# Tuning a nanobody against a DUF2188 protein

A phenylalanine stands out at this binding site, the only one among its residues. It sits on a helix, with small nonpolar side chains and acidic ones nearby, and a strand and further helical surface fill out the site. Our target is a DUF2188 domain-containing protein from Rhodanobacteraceae, possibly just one domain of it, and our binder is a nanobody.

Here is the target: MPRHTIEYHIADMDGSWGIFREGVQIAARTDAADAIAFANFFADRETLIAAHPVRVSADVYLHRELRRMRNAA

And here is the starting nanobody: QWQLVESGGGLVQAGGSLRLSCTASGRDSNVVYDGWYRQTAGNEREWVAFIFINGKTYYADSVKGRFTISRDNAKNTVYLQMNSLKPEDTAVYYCARIAWDEEELTFYHYWGQGTPVTVSS

Backbone model:
């Protein structure tokens, strides 16, 4: 059987971004960059420690914030 | 995809400074942030600093006030200015680029080859 991939997910939560690990909320951030940094920091650490693959996903609504960050640069 | 090439590592005495560079080649789309990680002998790789496409920066507590991350968009290059270096900063430093996959709605990493830094007492 293929190994289970641990899922970190960033979801829009009506005024904030929730960070979920395997469906359980572990944090929330109001700023999208903070949420992305938090999720990837924990995922990267878990990838190094754990024996399973880890990935980070997000709601499609994050796409607009990423485009805004890019346009502001 | 992306190729990342680090440079600027070397041997330096404690209290000294180095500037690391990371130049990316490839298509410049869907980039979210660039960062630096480091790995000491026998230890796990740890993050050091992130810089987002909008310029927002994050630092590990162990380097705050001593290291500065910056980007030159015209050169597609990210820098890590390392001041007040300590022997515990000795590591191989890796550049990383994090991009967003619009189809899979996931983030993925591209890694450089690493540049060694040795800080002698």
């Amino acid at each position: 059987m293929p190994r289970h991939t641990i899922e970190y997910h960033i979801a829009d939560m009506d005024g904030s971004w929730g960070i979920f690990r395997e469906g359980v909320q572990i944090a929330a951030r109001t700023d999208a960059a903070d949420a992305i940094a938090f999720a990837n920091f924990f995922a990267d650490r878990e990838t190094l420690i754990a024996a399973h693959p880890v990935r980070v996903s997000a709601d499609v609504y994050l796409h607009r914030e990423l485009r805004r960050m890019r346009n502001a640069a | 995809q992306w190729q990342l090439v680090e440079s600027g590592g070397g041997l330096v005495q404690a209290g000294g400074s180095l500037r690391l560079s990371c130049t990316a080649s490839g298509r410049d789309s869907n980039v979210v942030y660039d960062g630096w990680y480091r790995q000491t002998a026998g230890n796990e790789r740890e993050w050091v600093a992130f810089i987002f496409i909008n310029g927002k920066t994050y630092y590990a507590d162990s380097v705050k006030g001593r290291f500065t991350i910056s980007r030159d968009n015209a050169k597609n290059t990210v820098y890590l200015q390392m001041n007040s270096l300590k022997p515990e900063d000795t590591a191989v430093y890796y550049c990383a680029r994090i991009a967003w996959d619009e189809e899979e709605l996931t983030f993925y990493h591209y890694w450089g080859q690493g540049t060694p830094v040795t800080v002698s007492s």

Every structure and binding effect we discuss comes from computation, and none has been measured. Residues are numbered sequentially along each chain, without an antibody numbering scheme. Each candidate carries substitutions in the nanobody and is compared with its parent, the best design so far.

## 1. F52W

We begin in CDR2, where F52 rests against A33, I36 and A37 on a target helix. With tryptophan here, the candidate is predicted to bind more weakly, so we keep the parent. W52 holds on to target A33 and I36 but loses A37, as does the binder's Y58. The larger ring probably fits this spot less well and unsettles its neighbours.

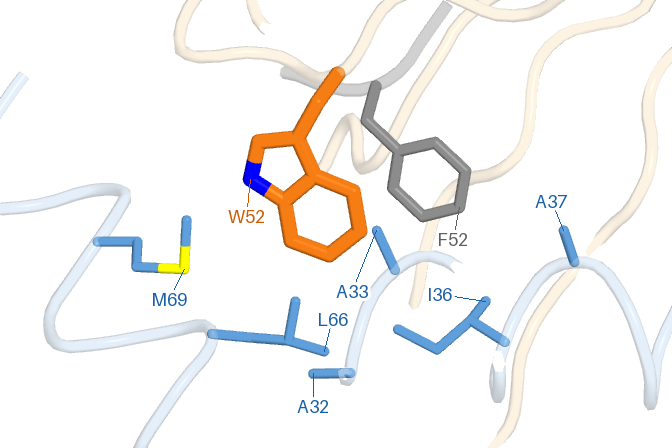
F52W, with the old side chain in gray, the new one in orange, and target residues including A33, I36 and A37 in blue. Dashes in these pictures mark polar contacts in a single prediction; only those that persist from model to model count as bonds in the text.

## 2. F107L

In CDR3, F107 lies among target I10, I36, V56 and L62, and its backbone hydrogen-bonds to that of V56. Make it leucine, and computed binding goes down sharply. The candidate cannot be placed reliably on the target, so we have no new contacts to read. Leucine may be too small to fill this hydrophobic pocket.

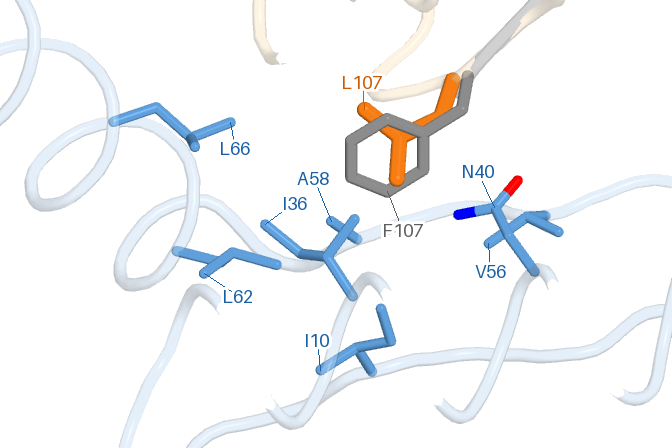
F107L, shown with target I10, I36, V56 and L62.

## 3. N30D

N30, in CDR1, only grazes target R70. Aspartate is predicted to be harmless but no advantage, and the parent stays. D30 makes the same glancing contact, while the binder's E102 gains a hydrogen bond to target H63. A negative charge near arginine apparently adds little when the two hardly meet.

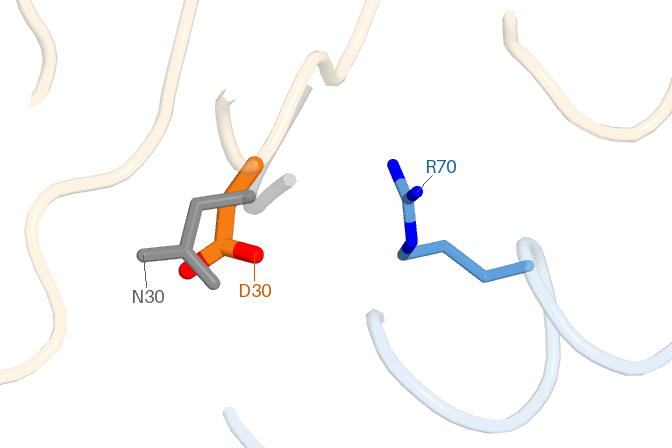
N30D, shown with target R70.

## 4. V32Q

Also in CDR1, V32 touches target I36 and L66. The substitution to glutamine is computed to be unfavorable. Q32 keeps target L66 but lets go of I36, and the binder's K56 loses its salt bridge to target D34. A polar amide is probably a poorer partner than valine for these aliphatic side chains.

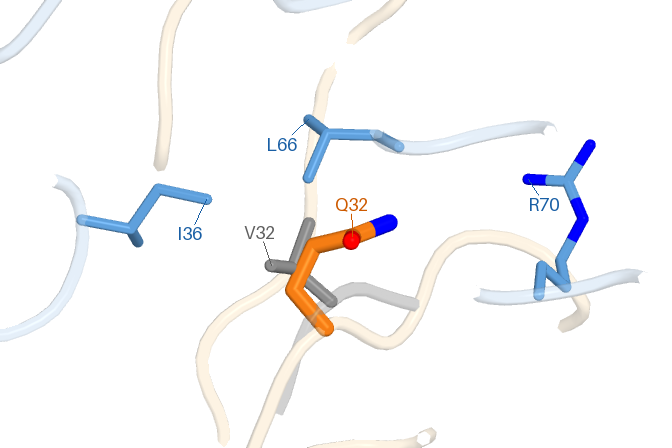
V32Q beside target I36, L66 and R70.

## 5. I53E/Y58A

Now we take two CDR2 substitutions together. I53 lies against target M69 and R70, while Y58 covers target A33, D34 and A37 and hydrogen-bonds to A33 and D34. Computed binding is essentially unchanged, so neither is carried forward. Neither E53 nor A58 keeps a lasting hold on the target, though the binder's F107 picks up target N40 and L66. The old contacts may be worth little, or the two effects may cancel.

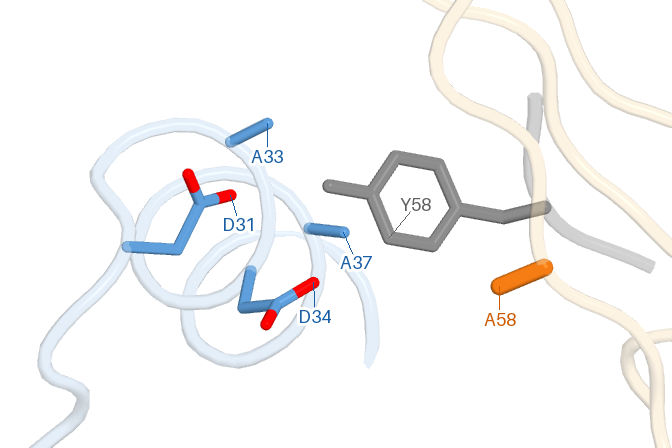
Y58A with target D31, A33, D34 and A37.

## 6. L105I

L105, in CDR3, touches target V60 and forms a backbone hydrogen bond with target A58. With its isomer isoleucine, the nanobody is predicted to bind more weakly. The backbone bond survives, but the side chain now meets target A58 and H63, and the binder's K56 and Y58 lose polar contacts to target D34. Branching close to the backbone may shift how the nanobody sits.

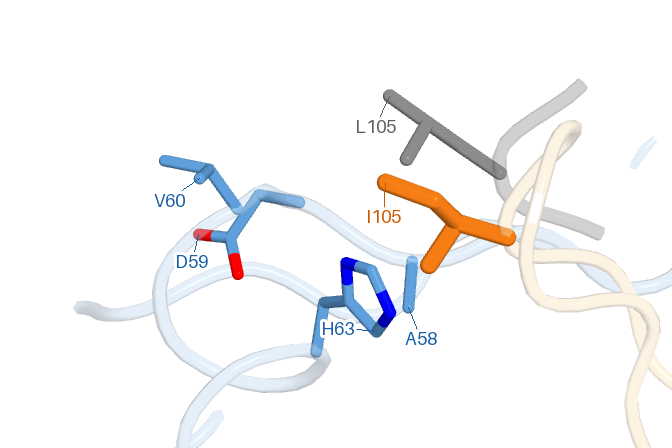
L105I alongside target A58, V60 and H63.

## 7. W100H

W100, another CDR3 residue, spans target A58 and L66. Histidine in its place is predicted to be severely damaging. No trustworthy arrangement of the complex emerges, so we can only suppose that a smaller, more polar ring covers this nonpolar patch poorly.

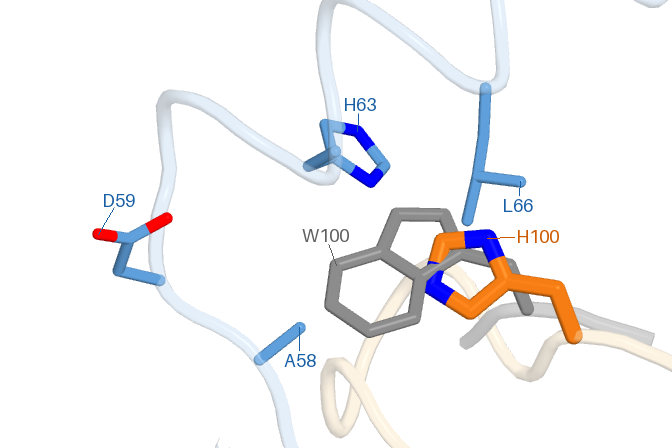
W100H with target A58, D59, H63 and L66.

## 8. W100T

Take the same tryptophan, against target A58 and L66, and make it threonine. Computed binding goes down. T100 merely brushes target H63, L66 and R70, and a new salt bridge from the binder's E102 to target R70 does not make up the difference. Threonine seems too short to reach the patch properly.

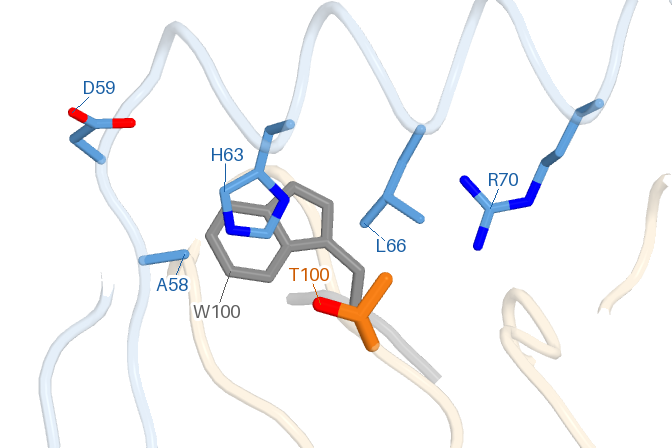
W100T with target A58, H63, L66 and R70.

## 9. Y33K

Back in CDR1, Y33 leans on target I36 and N40. The lysine candidate is predicted to bind far more weakly. K33 loses target I36 and scarcely reaches N40, and the binder's F107 comes away from target L62. The likely cost is trading a broad ring for a flexible, charged chain beside a hydrophobic surface.

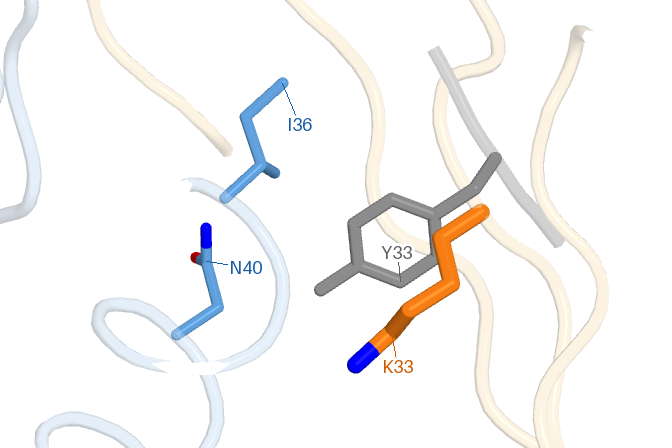
Y33K next to target I36 and N40.

## 10. W100M

Here methionine replaces W100, the ring that lies over target A58 and L66. The substitution is predicted to be tolerated, with no real gain, so tryptophan stays. M100 settles against target H63 and L66, and the binder's E102 adds polar contacts to target H63 and R70. Set beside histidine and threonine, this suggests that nonpolar reach matters here more than aromaticity.

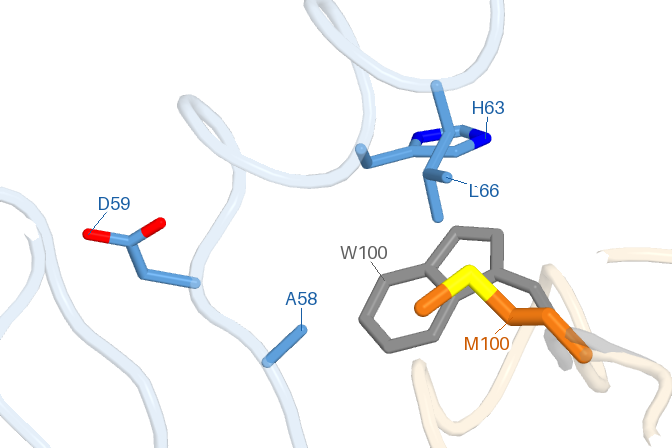
W100M among target A58, D59, H63 and L66.

## 11. Y58L

This time Y58 changes alone, to leucine. Recall that it covers target A33, D34 and A37, with hydrogen bonds to A33 and D34. Computed binding goes up, and this candidate becomes the parent. L58 only skims those residues, so its own contacts do not explain the gain. Elsewhere, the binder's K56, L105 and F107 gain contact with target A33, H63 and N40 respectively, while some other packing is lost. Perhaps removing the tyrosine lets the whole interface settle differently.

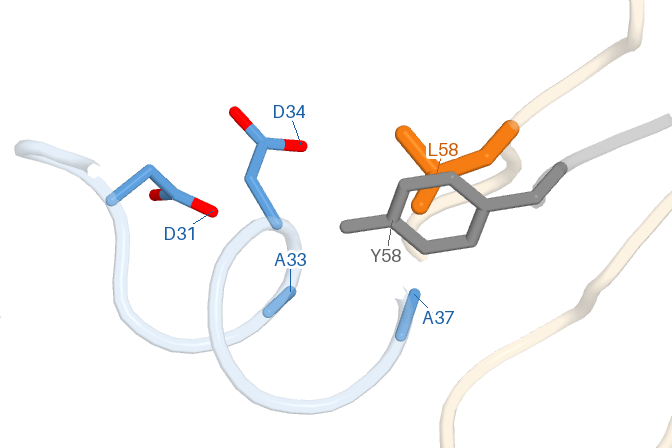
Y58L with target D31, A33, D34 and A37.

## 12. H109T

In this parent, H109 of CDR3 touches and hydrogen-bonds to target N40 and D44. With threonine, the nanobody is predicted to bind more tightly, and we carry H109T forward with Y58L. T109 gives up target N40 but keeps both the packing and the hydrogen bond with D44. A compact hydroxyl donor plausibly meets that carboxylate more comfortably than an imidazole ring does.

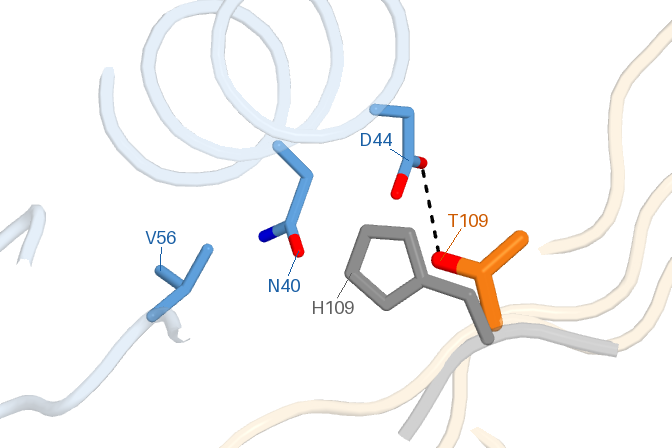
H109T beside target N40, D44 and V56.

## 13. T109L

Next, leucine replaces that threonine, which sits against target D44 and hydrogen-bonds to it. This is computed to be strongly unfavorable, and threonine stays. L109 still touches target D44, but its side chain has no hydrogen bond to offer. Covering a carboxylate without giving it a polar partner is the probable penalty.

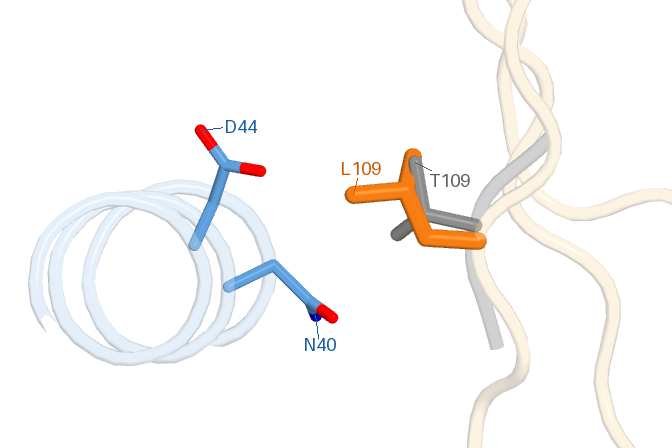
T109L beside target N40 and D44.

## 14. T57I/A99T

T57 lies in CDR2 and A99 in CDR3, and neither is in regular contact with the target. Changing them to isoleucine and threonine is predicted to be advantageous, so both substitutions join the parent. The new side chains make no lasting contact either, and the binder's T106 loses its packing against target V56 and S57. The contacts do not account for this result. An effect on loop shape is possible, but we cannot assign it to either substitution.

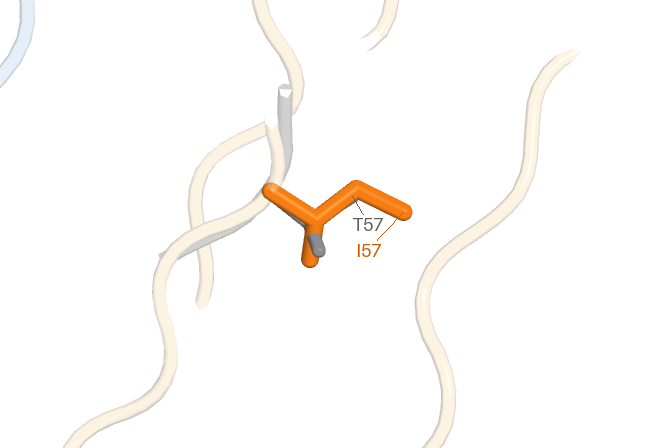
T57I, with no target residue near enough to be drawn.

## 15. T109R

We return to T109, hydrogen-bonded to target D44, and put in arginine. Computed binding goes down. Yet R109 forms a salt bridge with target D44, touches N40 and hydrogen-bonds to the backbone of V54, so the contacts alone would mislead us. Fitting and immobilizing such a long side chain may cost more than those interactions return.

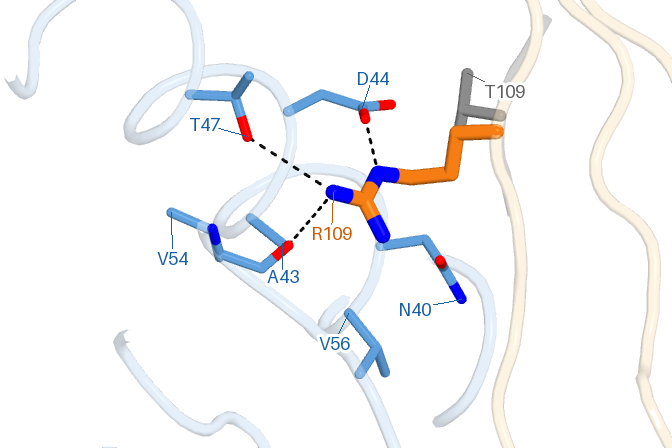
T109R with target N40, D44, V54 and V56.

## 16. N54S/F107W

N54, in CDR2, touches target M69. F107 now sits among target I36, N40, V56, L62 and L66, still bonded to the backbone of V56. With serine and tryptophan at these positions, the candidate is predicted to bind much more weakly.

S54 keeps target M69, whereas W107 loses target L62 and the backbone bond to V56. The binder's L105 also loses its backbone bond to target A58. An oversized ring may be prying CDR3 off the strand, although we cannot exclude a contribution from N54S.

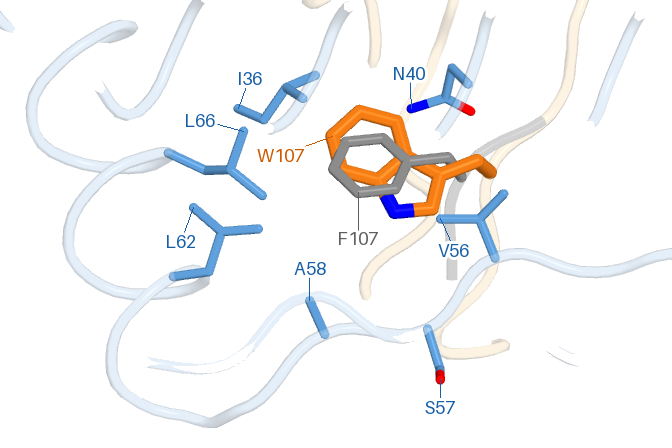
F107W amid target I36, N40, V56, A58, L62 and L66.

## 17. F107H

Now F107 alone becomes histidine, in that same pocket of target I36, N40, V56, L62 and L66. The substitution is predicted to be highly damaging. H107 preserves the backbone bond to target V56 but none of the side-chain packing. Together with the leucine and tryptophan candidates, this suggests that the pocket suits a ring that is both nonpolar and about the size of phenylalanine's.

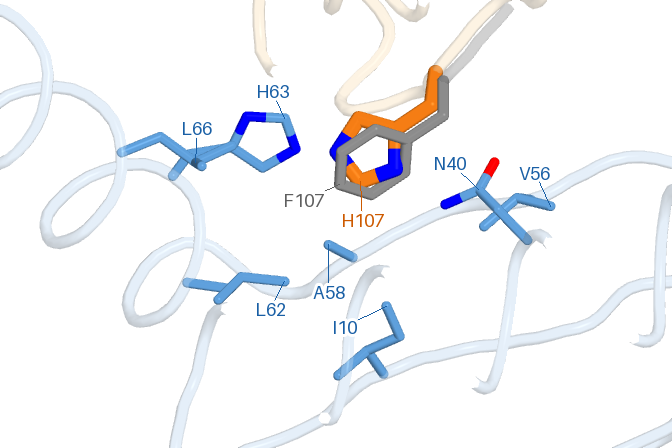
F107H amid target N40, V56, L62 and L66.

## 18. Y33W

In the current parent, Y33 rests on target I36. Tryptophan here is computed to be unfavorable. W33 touches target A33, I36 and A37 and hydrogen-bonds to the backbone of A33, but the binder's F50 loses target A37 and its N54 loses target M69. The bigger ring may be winning its contacts at the expense of CDR2.

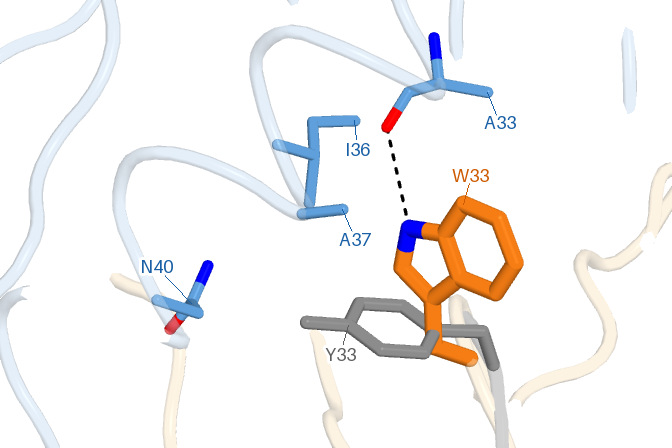
Y33W with target A33, I36, A37 and N40.

## 19. N30Y

N30 by now lies against target R70 and hydrogen-bonds to it. With tyrosine, computed binding stays about level, and we keep the parent. Y30 reaches target L66 and R70 and hydrogen-bonds to their backbones. As with aspartate earlier, the likely reading is that this position contributes little either way.

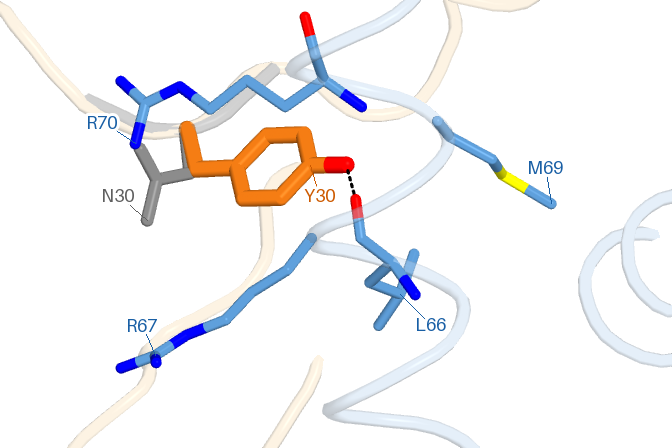
N30Y near target L66, R67, M69 and R70.

## What this target wants from a binder

The best design overall is candidate 14, which carries T57I/Y58L/A99T/H109T and is predicted to bind far more tightly than the starting nanobody. Its interface is modelled with confidence.

Here is its sequence: QWQLVESGGGLVQAGGSLRLSCTASGRDSNVVYDGWYRQTAGNEREWVAFIFINGKILYADSVKGRFTISRDNAKNTVYLQMNSLKPEDTAVYYCARITWDEEELTFYTYWGQGTPVTVSS

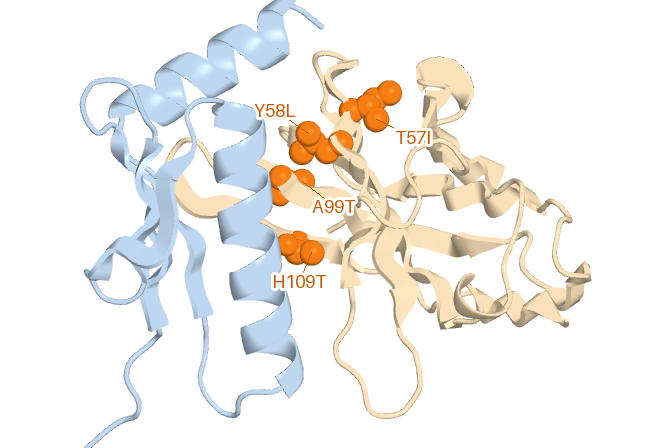
The whole final complex, with the target in pale blue, the binder in pale orange and the side chains that differ from the start as orange spheres.

So what do the predictions favor? First, they favor a CDR3 that pairs with the target's strand, through backbone bonds from binder L105 and F107 to target A58 and V56. Phenylalanine is the preferred side chain at 107, in the pocket around target I36, V56, L62 and L66. Leucine does better than isoleucine at 105, and position 100 calls for a large nonpolar residue, tryptophan or methionine, that reaches target L66.

Second, they favor a small hydrogen-bond donor at binder position 109, facing target D44, with threonine the best of those tried. In CDR1 and CDR2, they favor keeping V32, Y33 and F52 against the nonpolar surface of target A33, I36 and L66. The target phenylalanine we began with, F41, is covered by the binder's framework residues Y37 and W47, whose importance no candidate tests. Binder position 30 appears permissive, position 58 does better with leucine than tyrosine, and T57I/A99T is predicted to help as a pair without steady contact of its own.

Finally, the predictions argue against polar or charged side chains on the hydrophobic patches, against enlarging the rings at binder positions 33, 52 and probably 107, and against a nonpolar or very long side chain facing target D44. They also warn us against choosing by contacts alone, since a side chain can touch more of the target and still lower computed binding.